Refining a nanobody against a GTP-binding protein

The target is a GTP-binding protein from Pseudomonadota, possibly just one domain of it.

Target sequence: MHNSSLLPHALSIEFPELAERIKLLKQENAHFAKLLESHDALDKQISQDELGVKAIEDNALHAMKQQRARLKDELYQLAKG

Starting nanobody, numbered sequentially along the chain: QVQLVESGGGLVQAGGSLRLSCAASGSTSSILYTGWYRQAPGKQRDFLAVIWNDGAINYADSVKGRFTISRDNAKNTAYLQMNSLKVEDTAVYYCAAALIGSDGIEYWGQGTQVTVSS

Predicted starting complex, target first:
């Protein structure tokens, strides 16, 4: 539950060594902040499907999971510097 | 509020091409993604393609290589170029949008009919 709605927390869990960098970038880099917001929104929609709350068509869900992975990779690269 | 208006549908012979447009108006800066779906009579609505706010693109396997999604950000318009059309592509085509902060697709266009004749 928790990690699906709070990307700075979820990304910090996966990459704890970058936690402070992520916090700084969210505040100071508009591009990073927009990507993070987009990742969080997408993760929420995918999580609702996984919980059975709101079903997503299978091919669309696949596309959403691919985009979530792309956003996570880009956020990581920006955060590690 | 976002409004979506599709255009470009019609009758086309198999092997032909059509370009669909989806003009978005209203609070368009909050769009997370714009997608194209279609629904043939008696069938469920099927995903075709999506363009994300960062410009990334995904396709359903059934249309990959034949359909191309694109976007003109200045016009807030997404396009679906459909080539090598087949009779089985006959359907009502819908554009749809999800906003950042929504639980999924919030807005659907009215739909535009595409009929492919053999």
């Amino acid at each position: 539950m928790h990690n699906s709605s709070l990307l700075p927390h979820a990304l910090s869990i996966e990459f704890p060594e970058l936690a402070e960098r992520i916090k700084l970038l969210k505040q100071e880099n508009a591009h990073f902040a927009k990507l993070l917001e987009s990742h969080d929104a997408l993760d929420k929609q995918i999580s609702q499907d996984e919980l059975g709350v709101k079903a997503i068509e299978d091919n669309a869900l696949h596309a959403m999971k691919q985009q979530r992975a792309r956003l996570k990779d880009e956020l990581y690269q920006l955060a590690k510097g | 509020q976002v409004q979506l208006v599709e255009s470009g549908g019609g009758l086309v012979q198999a092997g032909g091409s059509l370009r669909l447009s989806c003009a978005a108006s209203g609070s368009t800066s909050s769009i997370l993604y714009t997608g194209w779906y279609r629904q043939a009579p008696g069938k469920q609505r099927d995903f075709l393609a999506v363009i994300w706010n960062d410009g990334a693109i995904n396709y359903a396997d059934s249309v990959k290589g034949r359909f191309t999604i694109s976007r003109d950000n200045a016009k807030n318009t997404a396009y679906l170029q459909m080539n090598s059309l087949k009779v089985e592509d006959t359907a009502v085509y819908y554009c749809a949008a999800a906003l950042i902060g929504s639980d999924g697709i919030e807005y659907w266009g009215q739909g535009t009919q595409v009929t492919v004749s053999s």

All structures and effects on binding described here were predicted by computation, and none should be taken as an experimental result.

The first trial combined L32V in the nanobody's CDR1, D54S in CDR2 and I100V in CDR3, and it ranked far below the starting design. Originally, L32 rested against the target's S38, D54 hydrogen-bonded to its Q67 while lying near the like charge of its E74, and I100 leaned on its K34 and E37. The variant could not be placed reliably on the target. All three side chains became shorter, which may have thinned the interface, but their effects could not be separated.

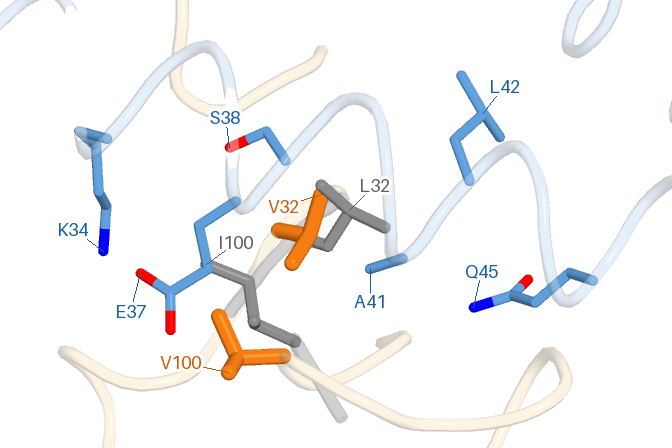
L32V and I100V laid onto the earlier pose near the target's K34, E37 and S38, with old side chains in gray, new ones in orange and target residues in blue. In every panel, a dashed line is a polar contact in that particular model; the text follows the consensus of the predictions, so the two can differ.

The second trial made W52F alone, in CDR2, and was predicted to diminish binding greatly. The tryptophan had spanned the target's L42, M64 and Q67, a largely nonpolar patch on its helices. With phenylalanine, no convincing complex emerged. The smaller ring probably covered too little of the patch, at least with the surrounding nanobody residues unchanged.

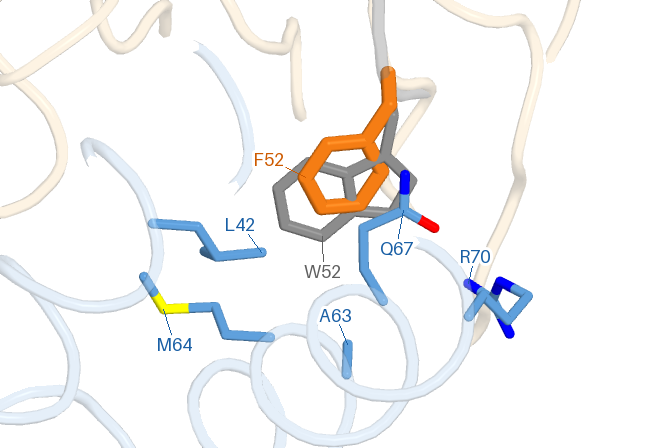
W52F laid onto the earlier pose beside the target's L42, M64 and Q67.

W52I, the third trial, also came out far behind in the prediction, with no dependable pose. Isoleucine kept the hydrophobic character but lacked a broad, flat face to lay across the target's L42, M64 and Q67. Being nonpolar was apparently not enough here.

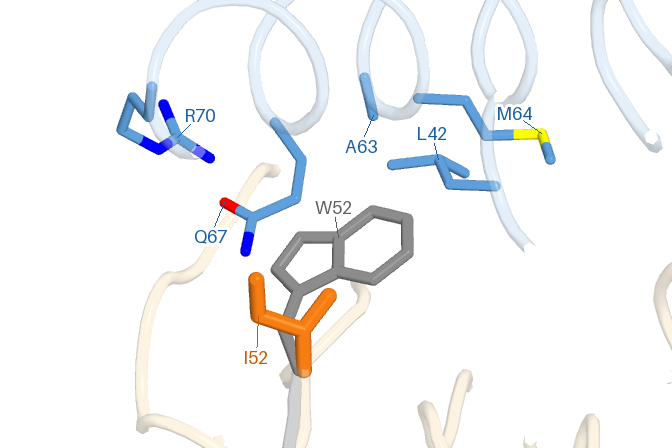
W52I laid onto the earlier pose next to the target's L42, M64 and Q67.

Trial four brought together L32T, Y33E and D103Y, for a large predicted loss. In CDR1, L32 had touched the target's S38 and Y33 had hydrogen-bonded to its Q45. In CDR3, D103 had formed a salt bridge with the target's K44, as well as lying against and hydrogen-bonding to its Q48. The variant's position was unresolved, so the damage could have come from a more polar CDR1, a bulky ring at 103, or both.

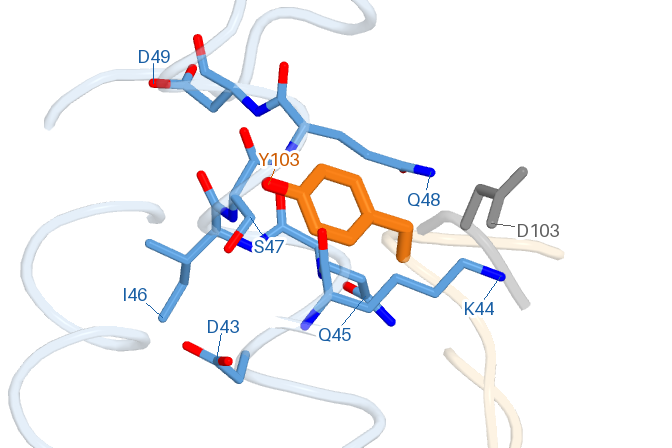
D103Y laid onto the earlier pose near the target's K44, Q45 and Q48.

With Y33F, I57Y and G104V, the fifth trial ranked much lower and again gave no trustworthy placement. Phenylalanine lacked the hydroxyl available to Y33 for bonding with the target's Q45. The other two positions were peripheral: I57 in CDR2 had only grazed the target's R70, and G104 in CDR3 its Q45 and K54. Replacing a glycine can also restrict a loop's shape, so the lost hydroxyl was only one possible cause.

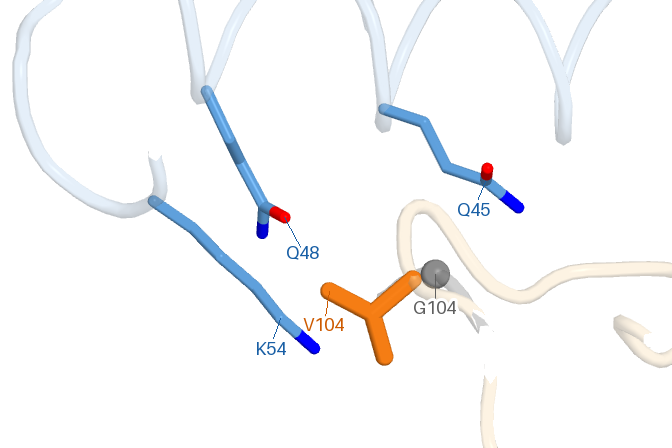
G104V laid onto the earlier pose near the target's Q45, Q48 and K54.

The sixth trial, S29W with I100Y and D103T, was predicted to be very harmful. It put large aromatics where S29 of CDR1 had brushed the target's K34 and I100 had met its K34 and E37. It also shortened residue 103, which had reached the target's K44 and Q48. Crowding or lost reach were both plausible, but there was no reliable structure to distinguish them.

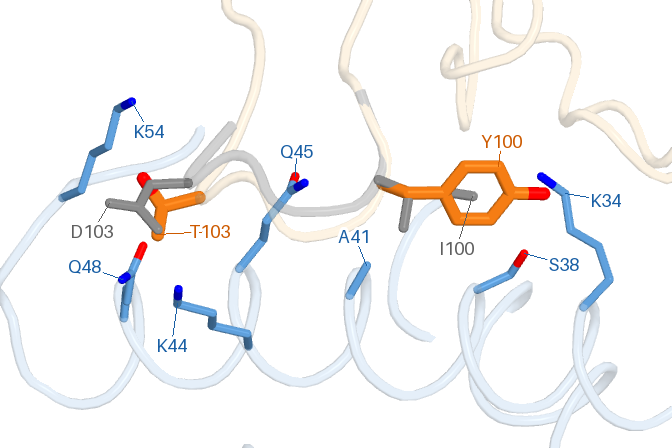
I100Y and D103T laid onto the earlier pose near the target's K34, K44 and Q48.

In the seventh trial, the CDR2 mutation A56E was predicted to diminish binding. The alanine had made only glancing contact with the target's Q67 and R70. A glutamate might have paired with that arginine, yet the variant found no well-defined pose. Perhaps a second acid so near the nanobody's D54 was unfavorable, or the spot suited a nonpolar group.

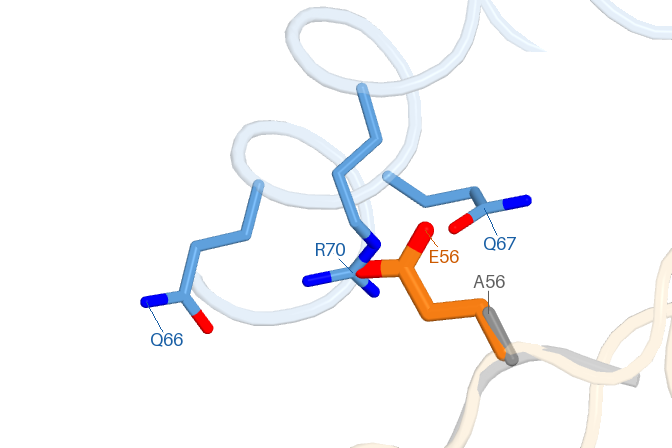
A56E laid onto the earlier pose beside the target's Q66, Q67 and R70.

Trial eight combined W52F, A56I and S102G and came out ahead in the prediction, so it replaced the start as the working design. F52 retained the target's M64 and Q67 but lost its L42, which the nanobody's Y33 picked up. I56 settled against the target's Q67 and R70, where alanine had hardly reached. In CDR3, G102 remained marginal, skimming the target's K44 and Q45, while framework residue F47 lost contact with the target's A63.

Since W52F alone had fared so poorly, its effect evidently depended on the accompanying mutations. The likeliest reading is that the larger residue at 56 made up for the smaller ring by covering the nonpolar stems of the target's long polar side chains, although S102G may also have contributed.

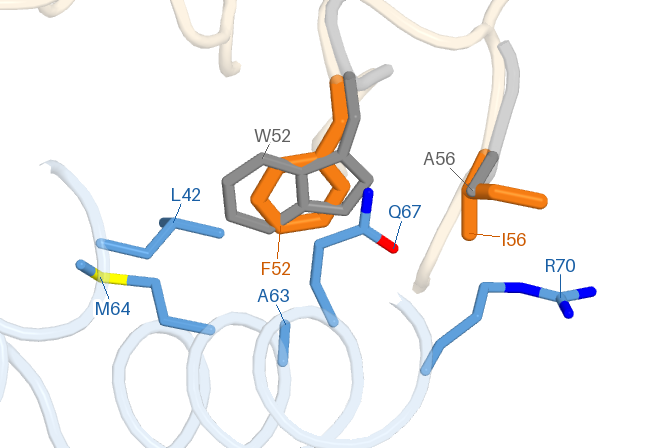
W52F and A56I against the target's L42, M64, Q67 and R70.

The ninth trial paired I100V with D103N and was predicted to boost binding. Valine lay against the target's E37 just as isoleucine had. Asparagine gave up the salt bridge to the target's K44, but kept the close contact and hydrogen bond with its Q48 and a backbone hydrogen bond with its K54. The salt bridge was therefore dispensable in this setting, though the contacts did not explain the gain. Both mutations entered the working design.

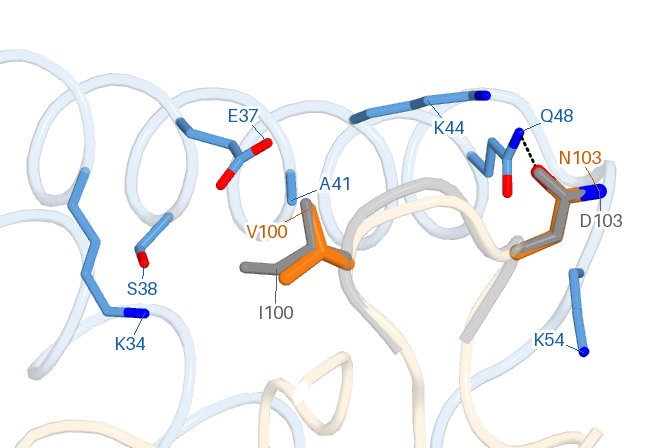
D103N and I100V near the target's E37, K44, Q48 and K54.

At the same two positions, trial ten introduced V100R and N103W, and ranked far lower. The nanobody moved to a different pose. R100 left the target's E37 to lie against its L36 and D40, forming a salt bridge with D40 but approaching the positive K26. W103 abandoned the target's Q48 and K54 for its P8 and R68. One or both large side chains probably did not fit the original site, and the new contacts did not compensate.

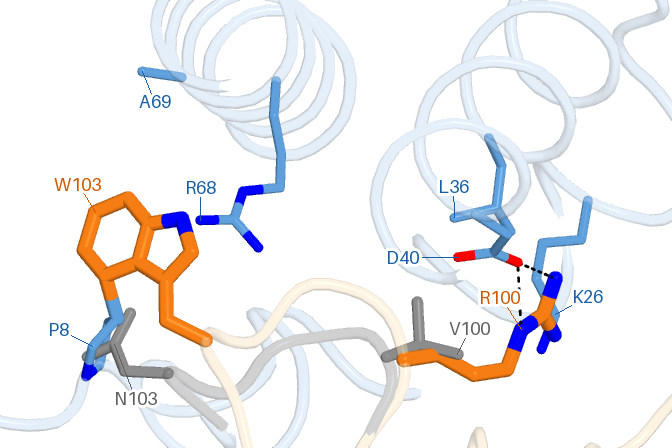
N103W and V100R, with the old binder laid onto the new pose, near the target's P8, K26, D40 and R68.

D54N, L99F and E106K made up the eleventh trial, a steep predicted loss that left the binding mode uncertain. In the working design, D54 had both hydrogen-bonded to the target's Q67 and formed a salt bridge with its R70, a charge pairing that asparagine could not preserve. In CDR3, L99 and E106 had only lightly touched the target's Q45 and K54, respectively. Added bulk at 99, or a lysine at 106 facing another lysine, could also have been responsible.

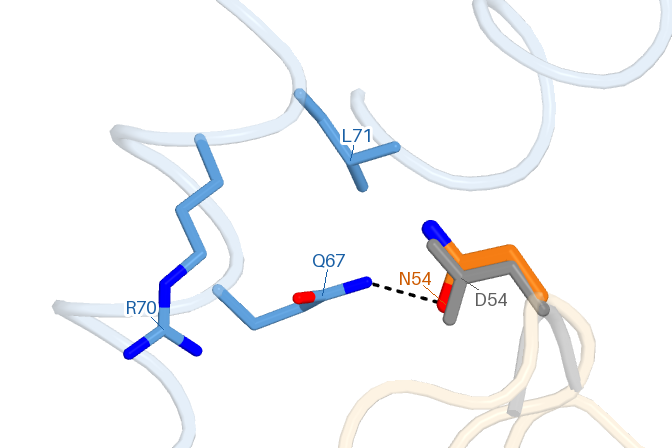
D54N beside the target's Q67, R70 and L71.

The twelfth trial, G102N, was predicted to be helpful and became the working design. Where glycine had scarcely met the target's Q45, N102 made a backbone hydrogen bond with it. The nanobody's Y33 also closed against that glutamine, and V100 gained the target's A41, while N103 lost its hydrogen bonds to the target's Q48 and K54. Changes spread this widely suggested that the asparagine helped by reseating the loop along the target's helix.

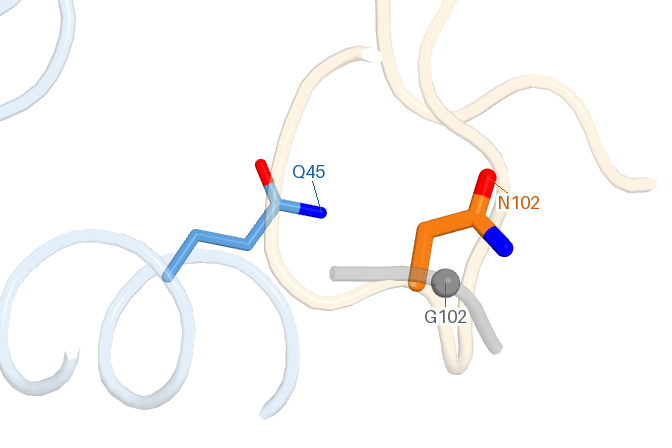
G102N next to the target's Q45.

In trial thirteen, I56T fell far behind in the prediction. The pose changed, and instead of covering the target's Q67 and R70, residue 56 lay against and hydrogen-bonded to its K44. Threonine is branched like isoleucine but smaller and more polar, so this single mutation supported the idea that nonpolar bulk at 56 helped hold CDR2 in place.

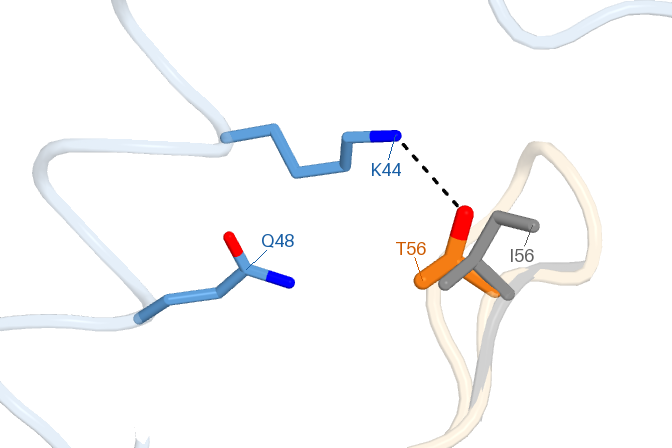
I56T, with the old binder laid onto the new pose, near the target's K44 and Q48.

Trial fourteen coupled I56A with G101D and was predicted to reduce binding sharply. The pose shifted, leaving A56 away from the target's Q67 and R70 and just within reach of its K44. In CDR3, G101 had made a backbone hydrogen bond to that lysine. D101 instead met the target's H39 and K72, with a salt bridge to K72 and a backbone hydrogen bond to D43, but lay near the negative charges of both D43 and E14. The nanobody's Y33, F52 and V100 lost the target's L42, M64 and A41, respectively. Either mutation could have driven this loss of nonpolar contact.

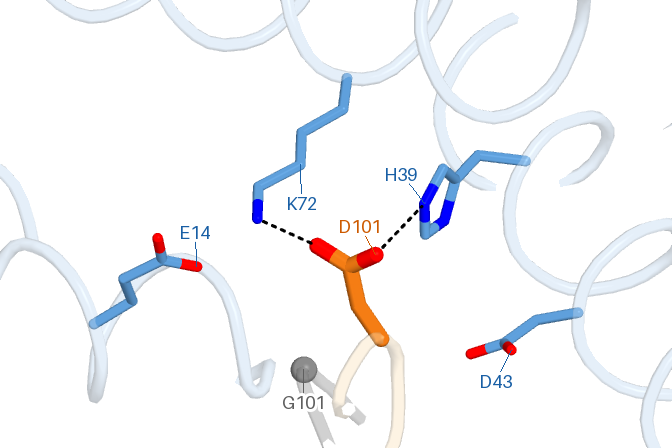
G101D, with the old binder laid onto the new pose, among the target's E14, H39, D43 and K72.

The fifteenth trial, L32D with L99T and I105L, ranked much lower and yielded no credible complex. By then L32 was nestled against the target's S38, A41 and L42, a mostly nonpolar surface where a carboxylate would be costly to bury. That made L32D the natural suspect, but it was not tested alone. L99 had sat at the fringe of the target's Q45, and I105 in CDR3 had a backbone hydrogen bond to its K54.

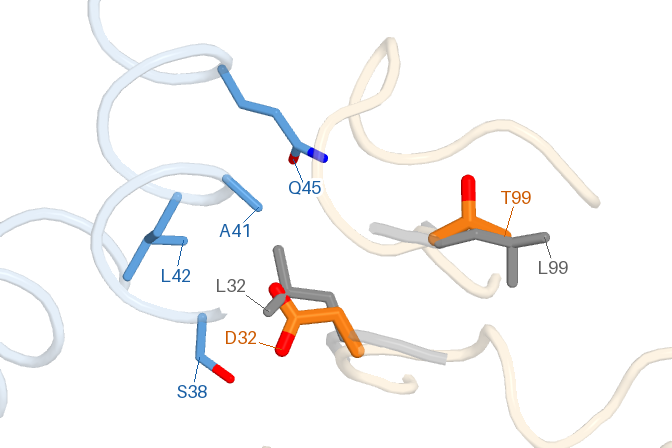
L32D and L99T laid onto the earlier pose near the target's S38, A41, L42 and Q45.

N102D, the sixteenth trial, was predicted to be harmless but no improvement, and was not kept. Aspartate lost the backbone hydrogen bond to the target's Q45 and found no stable partner. The nanobody's F52 also lost the target's M64, I105 its bond to the target's K54, and N103 its close fit against the target's Q48. In exchange, framework residue Y37 reached the target's A60, and F47 and N103 made backbone hydrogen bonds with the target's E57 and Q48, respectively. These changes seemed to cancel out.

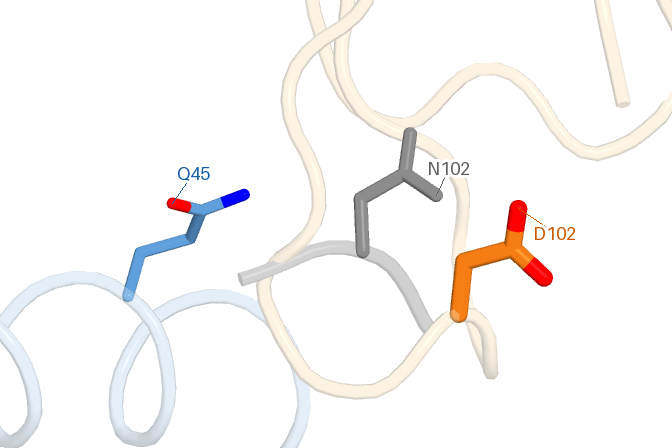
N102D next to the target's Q45.

The best design overall was the one from trial twelve, carrying W52F, A56I, I100V, S102N (by way of glycine) and D103N. It ranked far above the start, with a confidently predicted interface.

Final sequence: QVQLVESGGGLVQAGGSLRLSCAASGSTSSILYTGWYRQAPGKQRDFLAVIFNDGIINYADSVKGRFTISRDNAKNTAYLQMNSLKVEDTAVYYCAAALVGNNGIEYWGQGTQVTVSS

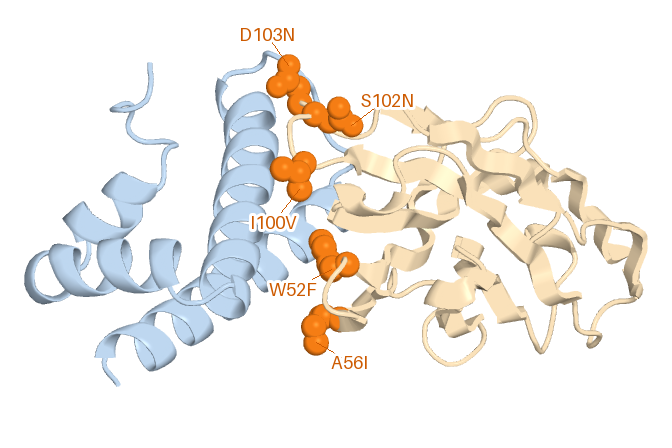
The final complex, with the target in pale blue, the nanobody in pale orange and the side chains that differ from the start as orange spheres.

For this target, the predictions favor a nanobody that covers the helical patch around its A41, L42 and M64 with leucine at 32 and aromatics at 33 and 52, with Y33 also bonding to the target's Q45. They favor nonpolar bulk at 56 against the target's Q67 and R70, and phenylalanine at 52 succeeded only in designs that had isoleucine there. Around this core, the nanobody's N53, D54 and N58 supplied polar partners for the target's S38, Q67, R70 and Q66, while F47 covered the target's E57, N59 and A60. In CDR3, the preferred set was compact: valine at 100 against the target's E37 and A41, glycine at 101, asparagine (or aspartate) at 102, and asparagine at 103 by the target's K44 and Q48. Backbone hydrogen bonds tied this loop to the target's K44, Q45 and K54.

The predictions argue most directly against shrinking residue 52 without support nearby, and against threonine or glutamate at 56. Less certainly, because they were tried only in combination, they disfavor polar residues at 32, replacing Y33, removing the charge at 54, an acid at 101, and large side chains at 100 and 103.